# Tuning a nanobody against a putative paraquat-inducible protein A

The surface this nanobody covers is made mostly of loops, where acidic side chains mix with hydrophobic ones, bordered by helical residues from both ends of the target chain. The target is a putative paraquat-inducible protein A from Sphingomonadaceae, possibly just one domain of it. All structures and outcomes here are computed predictions, and none has been measured at the bench.

Target sequence: MSFPNETLDAAHRHSANHKAELERSEVCGCFFCEKAFAVKDIAEWVDDESGTALCPRCGVDAVIGSASGFPVADAKFIGAMRERWFN

Starting nanobody: QVQLQESGGGLVQAGGSLRLSCTASGRTFSNLAMGWFRQAPGKDREFVAAINWRGTITDNAGSVKGRFTISRDNAKNTVYLQMNSLKPEDTAVYYCAAVRFSYRRRPEYVYYWGQGTQVTVSS

Folding the sequences together gives this model.
């Protein structure tokens, strides 16, 4: 399964300065550890312009919320994101 | 806003070791990942190593893997680079950087740079 690089790059733009978007998301996914969780589980934030979440499981700033429109709970998508950005 | 100050550079013989330190001061963008880059004369700044905010996940450039170890002590706002088995090709100015971990290898996305510290490895 592959996703176009354009799609993976667009999704990455939703991984920072995204606190409001995460608060509207039913589920969040981390594309480093590939775990899913609720926004209420996020305890640490980078204090940047609009807030950037740290994954509650691994601590990496690699969180995307479902309100982005990307399939953040889909293992194939999250795996492709990990491959693009961390391999 | 955030100031990064490196220390620990110097002259060392090949096979030797150095430990670089980088102390962060100021406020804004707390909880950032940190990294080290280096620049040899006439070359582009290149990624060396990065560590996430919690200090639990690291990444090293292939050329230094197994020889360099990044660590951090958040109580002291300090990041370290332990450099072992140094080679002449490690000679460069080393820069501390405040980064996002997902952009850790991209110098154009660095939030803050330190002033740099010279490391010179003689044969």
């Amino acid at each position: 399964m592959s996703f176009p690089n354009e799609t993976l790059d667009a999704a990455h733009r939703h991984s920072a300065n995204h606190k409001a978007e995460l608060e509207r998301s039913e589920v969040c996914g981390c594309f480093f550890c590939e775990k899913a969780f609720a926004v209420k589980d996020i305890a640490e934030w980078v204090d940047d312009e609009s807030g950037t979440a740290l994954c509650p499981r691994c601590g990496v700033d690699a969180v995307i919320g479902s309100a982005s429109g990307f399939p953040v709970a889909d293992a194939k998508f999250i795996g492709a994101m990990r491959e693009r950005w961390f391999n | 806003q955030v100031q990064l100050q490196e220390s620990g550079g110097g002259l060392v013989q090949a096979g030797g070791s150095l430990r670089l330190s980088c102390t962060a001061s100021g406020r804004t963008f707390s909880n950032l990942a940190m990294g080290w880059f280096r620049q040899a004369p006439g070359k582009d700044r290149e990624f060396v190593a990065a560590i996430n905010w919690r200090g639990t996940i690291t990444d090293n450039a292939g050329s230094v893997k197994g020889r360099f170890t990044i660590s951090r002590d958040n109580a002291k706002n300090t990041v370290y680079l332990q450099m072992n088995s140094l080679k002449p090709e490690d000679t460069a100015v080393y820069y501390c950087a405040a980064v996002r971990f997902s952009y850790r290898r991209r110098p154009e996305y660095v939030y803050y740079w330190g002033q740099g510290t010279q490391v010179t490895v003689s044969s």

Residues are numbered sequentially along each chain, without an antibody numbering scheme. The binder's CDR1 loop starts out against target W45 and V46, CDR2 against F32, E44 and L54, and CDR3 against H12, S15, D61, W85 and F86. Each mutant is built on and compared with the best design so far, the incumbent.

## CDR2 and the surface around target E44

What does W53->R/R106->I, pairing swaps in CDR2 and CDR3, do?

Result: The mutant comes out behind in the prediction. Binder W53 originally hydrogen-bonds to target E44 and rests on L54, while binder R106 only grazes target W85. The mutant has no reliable pose, so its contacts cannot be read, and neither swap can be blamed alone.

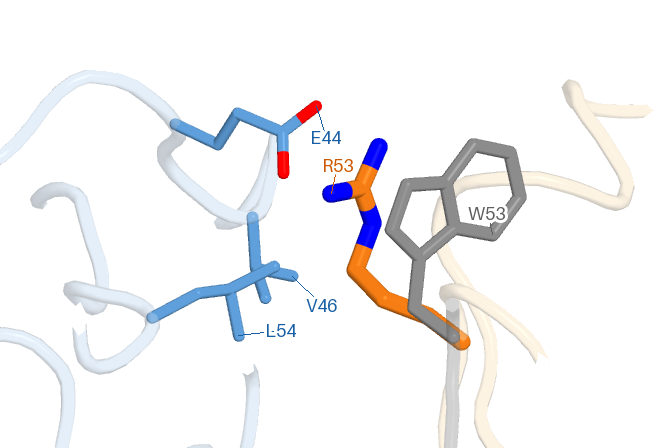
W53->R near target E44, V46 and L54, with the old side chain in gray, the new one in orange and target residues in blue. The close-ups each come from a single predicted structure, whose polar contacts are dashed; some don't hold up in repeat predictions, and the text doesn't count them.

How does N52->V in CDR2 fare?

Result: It is predicted to improve binding and becomes the incumbent. The asparagine skims target C58, G59 and V60, and the valine skims only V60. A small nonpolar group may suit that neighbor, but the contacts do not really explain the gain, especially as binder W53 loses its hydrogen bond to target E44.

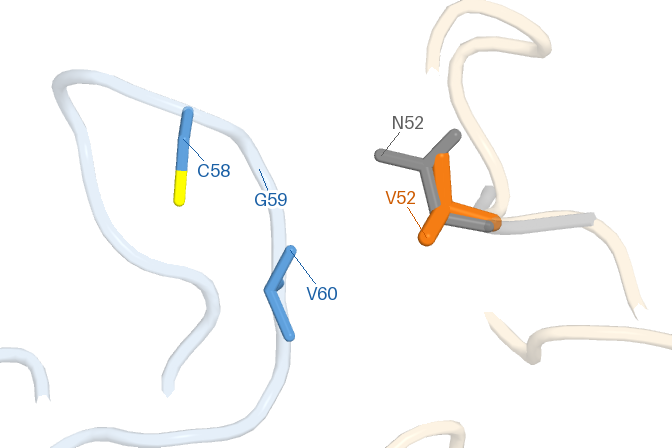
N52->V beside target C58, G59 and V60.

What happens with R54->K, also in CDR2?

Result: Predicted binding is reduced. Both side chains lie against target G59, but only arginine forms the salt bridge to E44, and new contacts between binder W53 and target G59 do not compensate. Arginine's longer reach and broad charged tip probably matter here.

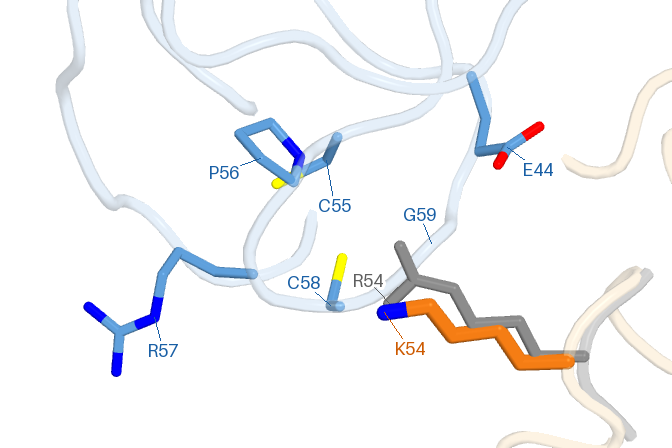
R54->K with target E44 and the stretch from C55 to G59.

## CDR3 between target H12 and D61

What comes of S102->R in CDR3?

Result: The mutant falls far behind in the prediction. Serine hydrogen-bonds to target H12 and, through its own backbone, to D61. Arginine trades those bonds for others, including a hydrogen bond to target S15 and a salt bridge to D61, while binder F101 comes off target F86. The extra bulk seems to disturb a close fit.

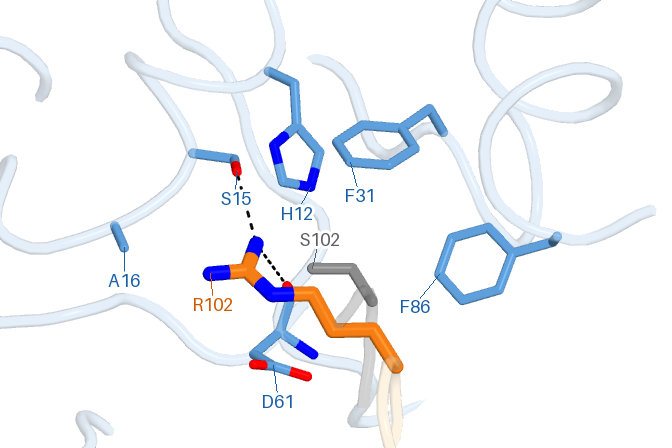
S102->R among target H12, S15, D61 and F86.

And F29->H/R100->K, in CDR1 and CDR3?

Result: The pair outperforms the incumbent in silico and replaces it. Histidine settles against target D48, where phenylalanine had no lasting contact. Lysine keeps arginine's hydrogen bonds to target S15 and the D61 backbone, and adds packing on S15 and D61 and a salt bridge to D61. Either swap, or both, could be responsible.

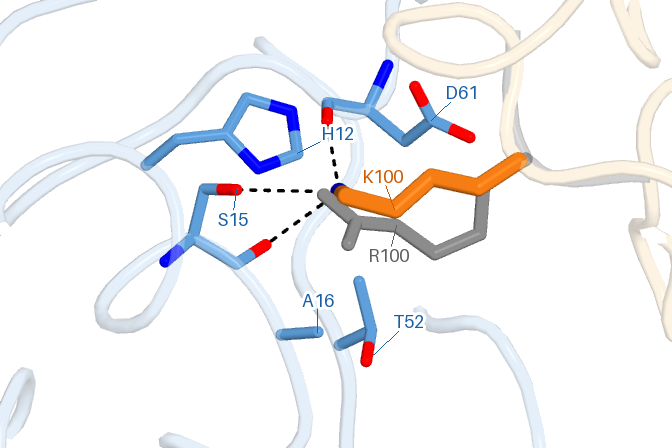
R100->K beside target S15, A16 and D61.

Where does I57->S/K100->S, in CDR2 and CDR3, lead?

Result: It is expected to reduce affinity sharply. Binder I57 packs against target F32 and C58, whereas serine hardly reaches F32. At position 100, the lysine's network shrinks to a hydrogen bond with target D61. The binder shifts, and CDR1 loses contacts with target W45, V46 and D48. Lost hydrophobic packing and lost charge are both plausible causes.

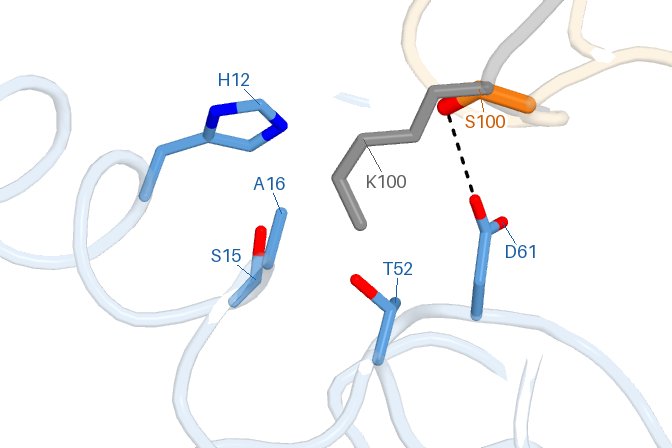
K100->S near target S15, A16 and D61.

What is the effect of S102->V in CDR3?

Result: Predicted binding is greatly reduced. Valine still touches target H12 and F31 and keeps the backbone bond to D61, but it has no hydroxyl to hydrogen-bond with H12, and it leaves F86. Modest size is apparently not enough at this position.

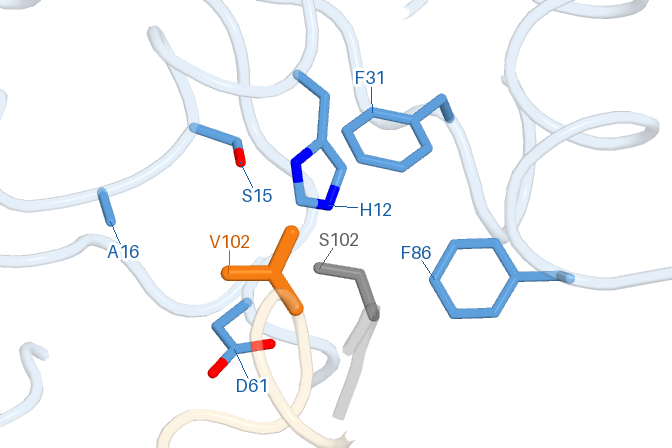
S102->V among target H12, F31, D61 and F86.

How about K100->N in CDR3?

Result: This swap is predicted to impair binding. Asparagine merely rests against target D61, without lysine's salt bridge or its hydrogen bonds to S15 and the D61 backbone. Binder S102 picks up a bond to that backbone, but a short, neutral residue looks like a poor substitute for a long, positive one.

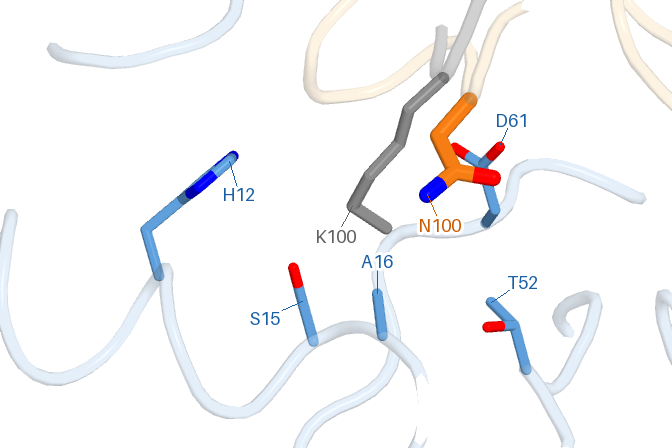
K100->N near target S15, A16 and D61.

What does S102->P do in the same loop?

Result: It underperforms by a wide margin in silico. Proline has neither a hydroxyl nor a backbone NH, and serine's bonds to target H12 and D61 vanish, leaving only packing on F86. Binder K100 also loses its salt bridge to target D61, suggesting that the disruption spreads along the loop.

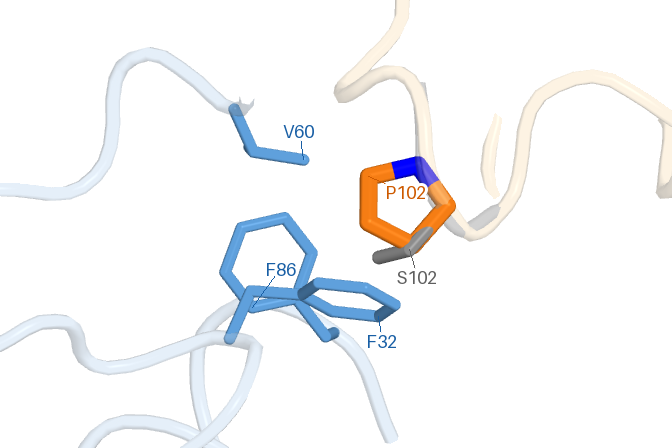
S102->P near target F32, V60 and F86, with the old binder laid onto the new pose.

One position along, what happens with Y103->G?

Result: The mutant comes out ahead in the prediction and takes over as incumbent. Tyrosine hydrogen-bonds to target H12 and packs against H12 and W85, both of which glycine only brushes. Binder F101 leaves target V60, but binder S102 gains hydrogen bonds to target D61 and packing on A62. Removing the ring, or freeing the backbone, may let the serine seat better.

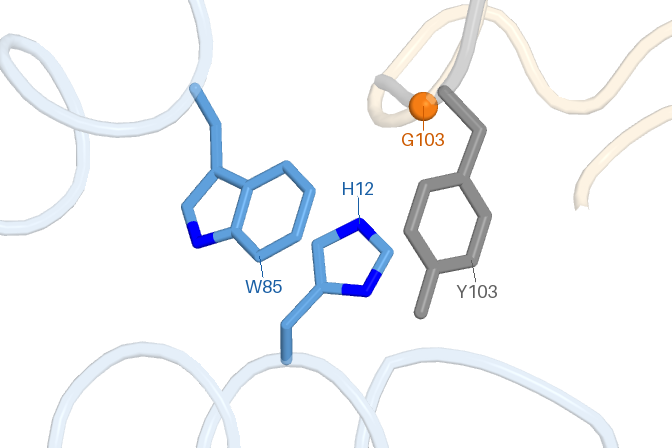
Y103->G beside target H12 and W85.

## CDR1 and the CDR3 core

What changes with the CDR1 reversal H29->F?

Result: Predicted binding is essentially unchanged, and the incumbent keeps H29. The histidine now hydrogen-bonds to the backbone of target D47 and packs against D47 and D48. Phenylalanine holds none of this, and binder S30 also lets go of target D47, while binder N31 gains packing on target L54. The lost contacts appear dispensable.

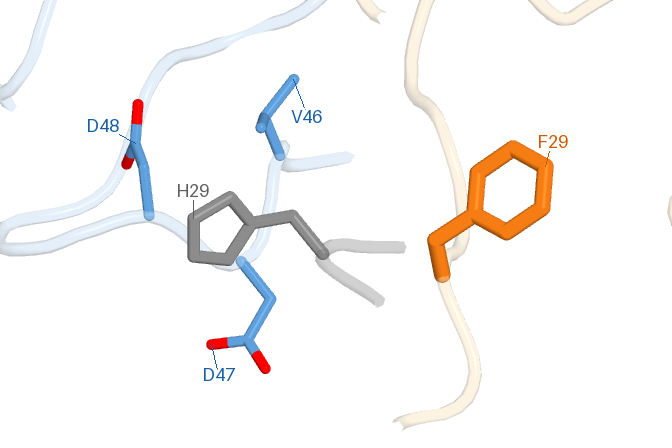
H29->F near target V46, D47 and D48.

And the CDR3 reversal, K100->R?

Result: The two designs finish level in the prediction, so K100 stays. Arginine reproduces the salt bridge to target D61 and the hydrogen bonds to S15 and the D61 backbone. Either long, positive side chain seems to serve. With both reversals neutral in this background, the earlier gain from F29->H/R100->K cannot be assigned to one swap.

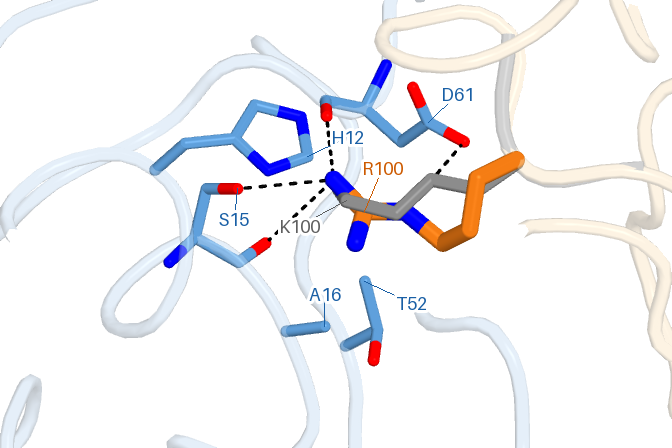
K100->R beside target H12, S15, A16 and D61.

How does T28->S/K100->W, in CDR1 and CDR3, perform?

Result: The pair is predicted to impair binding severely. Threonine and serine alike only graze target D47. Tryptophan covers target H12, S15, A16 and D61 and bonds to the D61 backbone, but loses the salt bridge and the hydrogen bonds to S15. That makes it the likelier culprit, in line with the other neutral residues at position 100, though it is not tested alone.

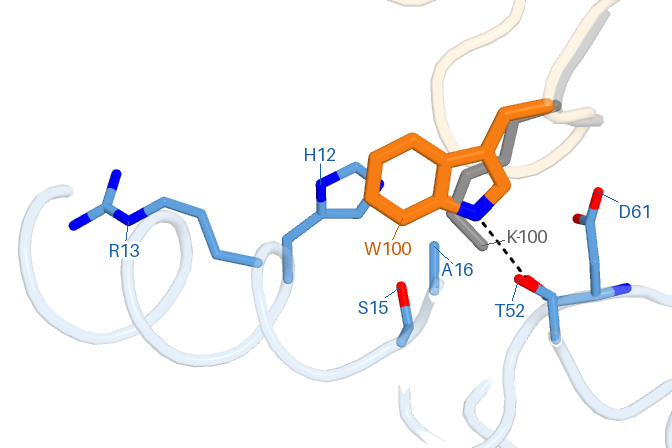
K100->W among target H12, S15, A16 and D61.

What follows from F101->A in CDR3?

Result: It is expected to reduce affinity. Alanine keeps the backbone bond to target D61 and still touches F86, yet the binder shifts and CDR1 loses contacts with target D47 and D48. The phenyl ring may steady the pose by offering F86 more surface than a methyl group can.

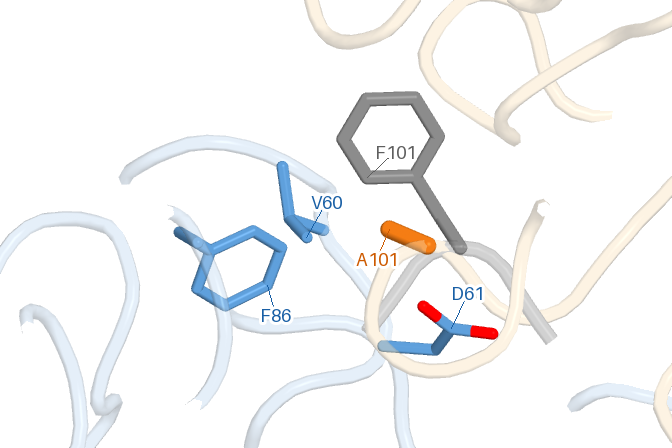
F101->A near target V60, D61 and F86.

## CDR3 and the edges of the site

What does R106->W do in CDR3?

Result: The mutant lands far behind in the prediction. Arginine lies against target W85, despite the like charge of R84 nearby. Tryptophan removes that potential repulsion but finds no stable contact. The pose moves and CDR1 slips off target D47 and D48, so the bulky ring may be hard to accommodate.

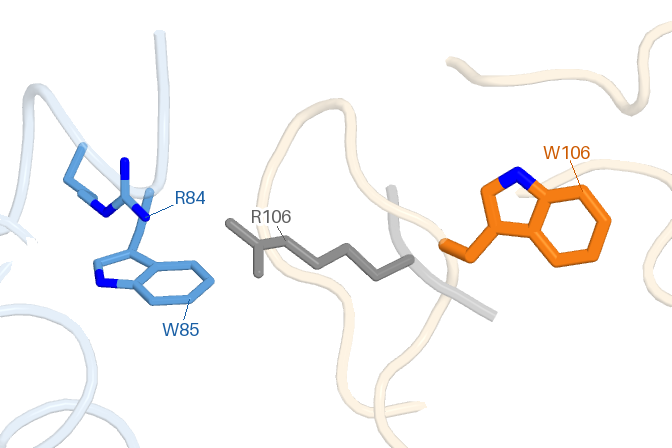
R106->W near target R84 and W85.

How does Y111->W, further along CDR3, turn out?

Result: Predicted binding is much reduced. Tyrosine packs against target D48 and hydrogen-bonds to it. Tryptophan spreads onto target A16, V46 and T52 and bonds to D61 instead, while binder H29 and S30 lose their hold on target D47. The wider contact evidently does not repay the lost D48 bond or the crowding a larger ring may cause.

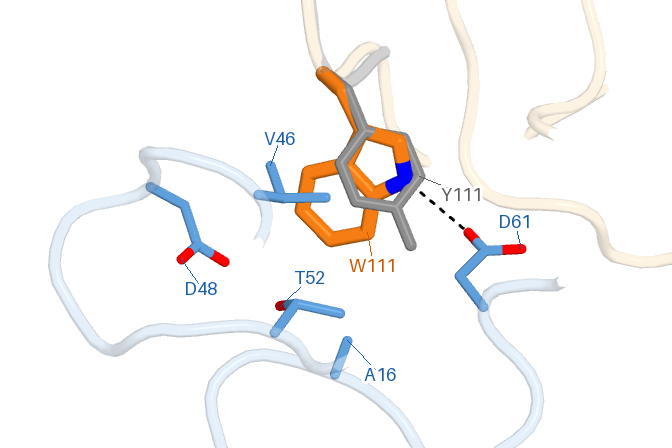
Y111->W among target A16, V46, D48, T52 and D61, with the old binder laid onto the new pose.

What about W53->Y/R106->S, in CDR2 and CDR3?

Result: The prediction shows no real difference, and the incumbent stands. Tyrosine only skims target E44 and L54, where tryptophan packs on L54, and serine gives up arginine's contact with target W85. Unless the swaps offset each other, neither contact is essential. This suggests that R106->W suffers from what it adds more than from what it removes.

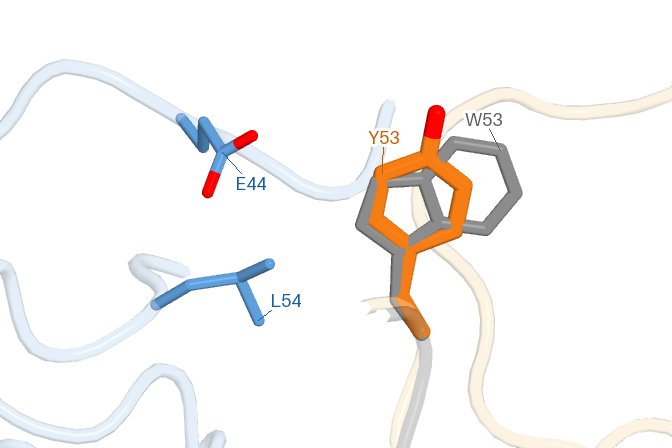
W53->Y near target E44 and L54.

How does S102->V fare now that glycine sits beside it?

Result: It underperforms heavily in silico here too. Serine bonds to target H12 and D61 through both side chain and backbone, and nestles against F31, A62 and F86. Valine makes only glancing contact with target H12, W85 and F86, and the binder shifts. A flexible neighbor does not seem to make up for the missing hydroxyl.

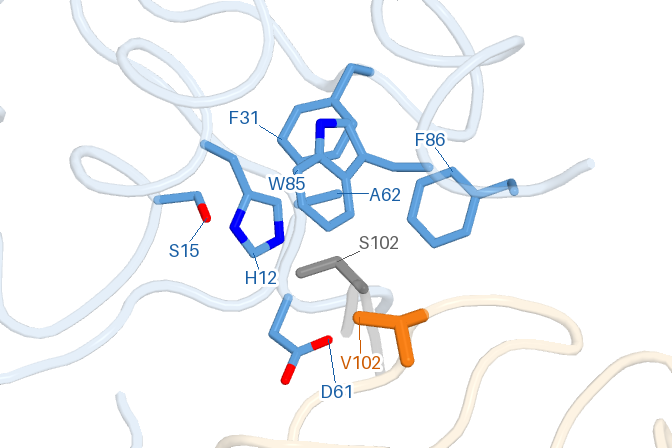
S102->V among target H12, F31, D61, A62 and F86.

## The whole interface

The best design overall carries F29->H/N52->V/R100->K/Y103->G. It comes out far ahead of the start in the prediction, and its interface is modelled with confidence.

Final nanobody: QVQLQESGGGLVQAGGSLRLSCTASGRTHSNLAMGWFRQAPGKDREFVAAIVWRGTITDNAGSVKGRFTISRDNAKNTVYLQMNSLKPEDTAVYYCAAVKFSGRRRPEYVYYWGQGTQVTVSS

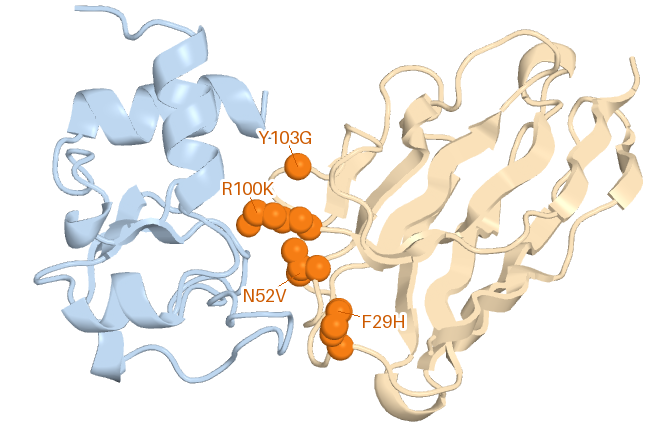
The final complex, with the target in pale blue, the binder in pale orange and side chains that differ from the start as orange spheres.

## What this target wants

The predictions favor a binder anchored on target D61 through CDR3 positions 100 to 102. They prefer lysine or arginine at 100, reaching target D61 and S15, and phenylalanine over alanine at 101, against target F86. Position 102 is the most demanding: serine hydrogen-bonds to target H12 and D61, and arginine, valine and proline all do far worse. Next door at 103, glycine is favored over tyrosine.

Around that core, the predictions favor arginine at binder position 54 for target E44, tyrosine at 111 for target D48, and valine over asparagine at 52. Isoleucine at 57 covers target F32, though its contribution is never isolated. Position 29 accepts histidine or phenylalanine, and 53 and 106 tolerate tyrosine and serine together.

They disfavor neutral residues at binder position 100, any tested replacement of S102, and tryptophan at 106 or 111. On this surface, well-placed polar groups appear to count for more than added bulk.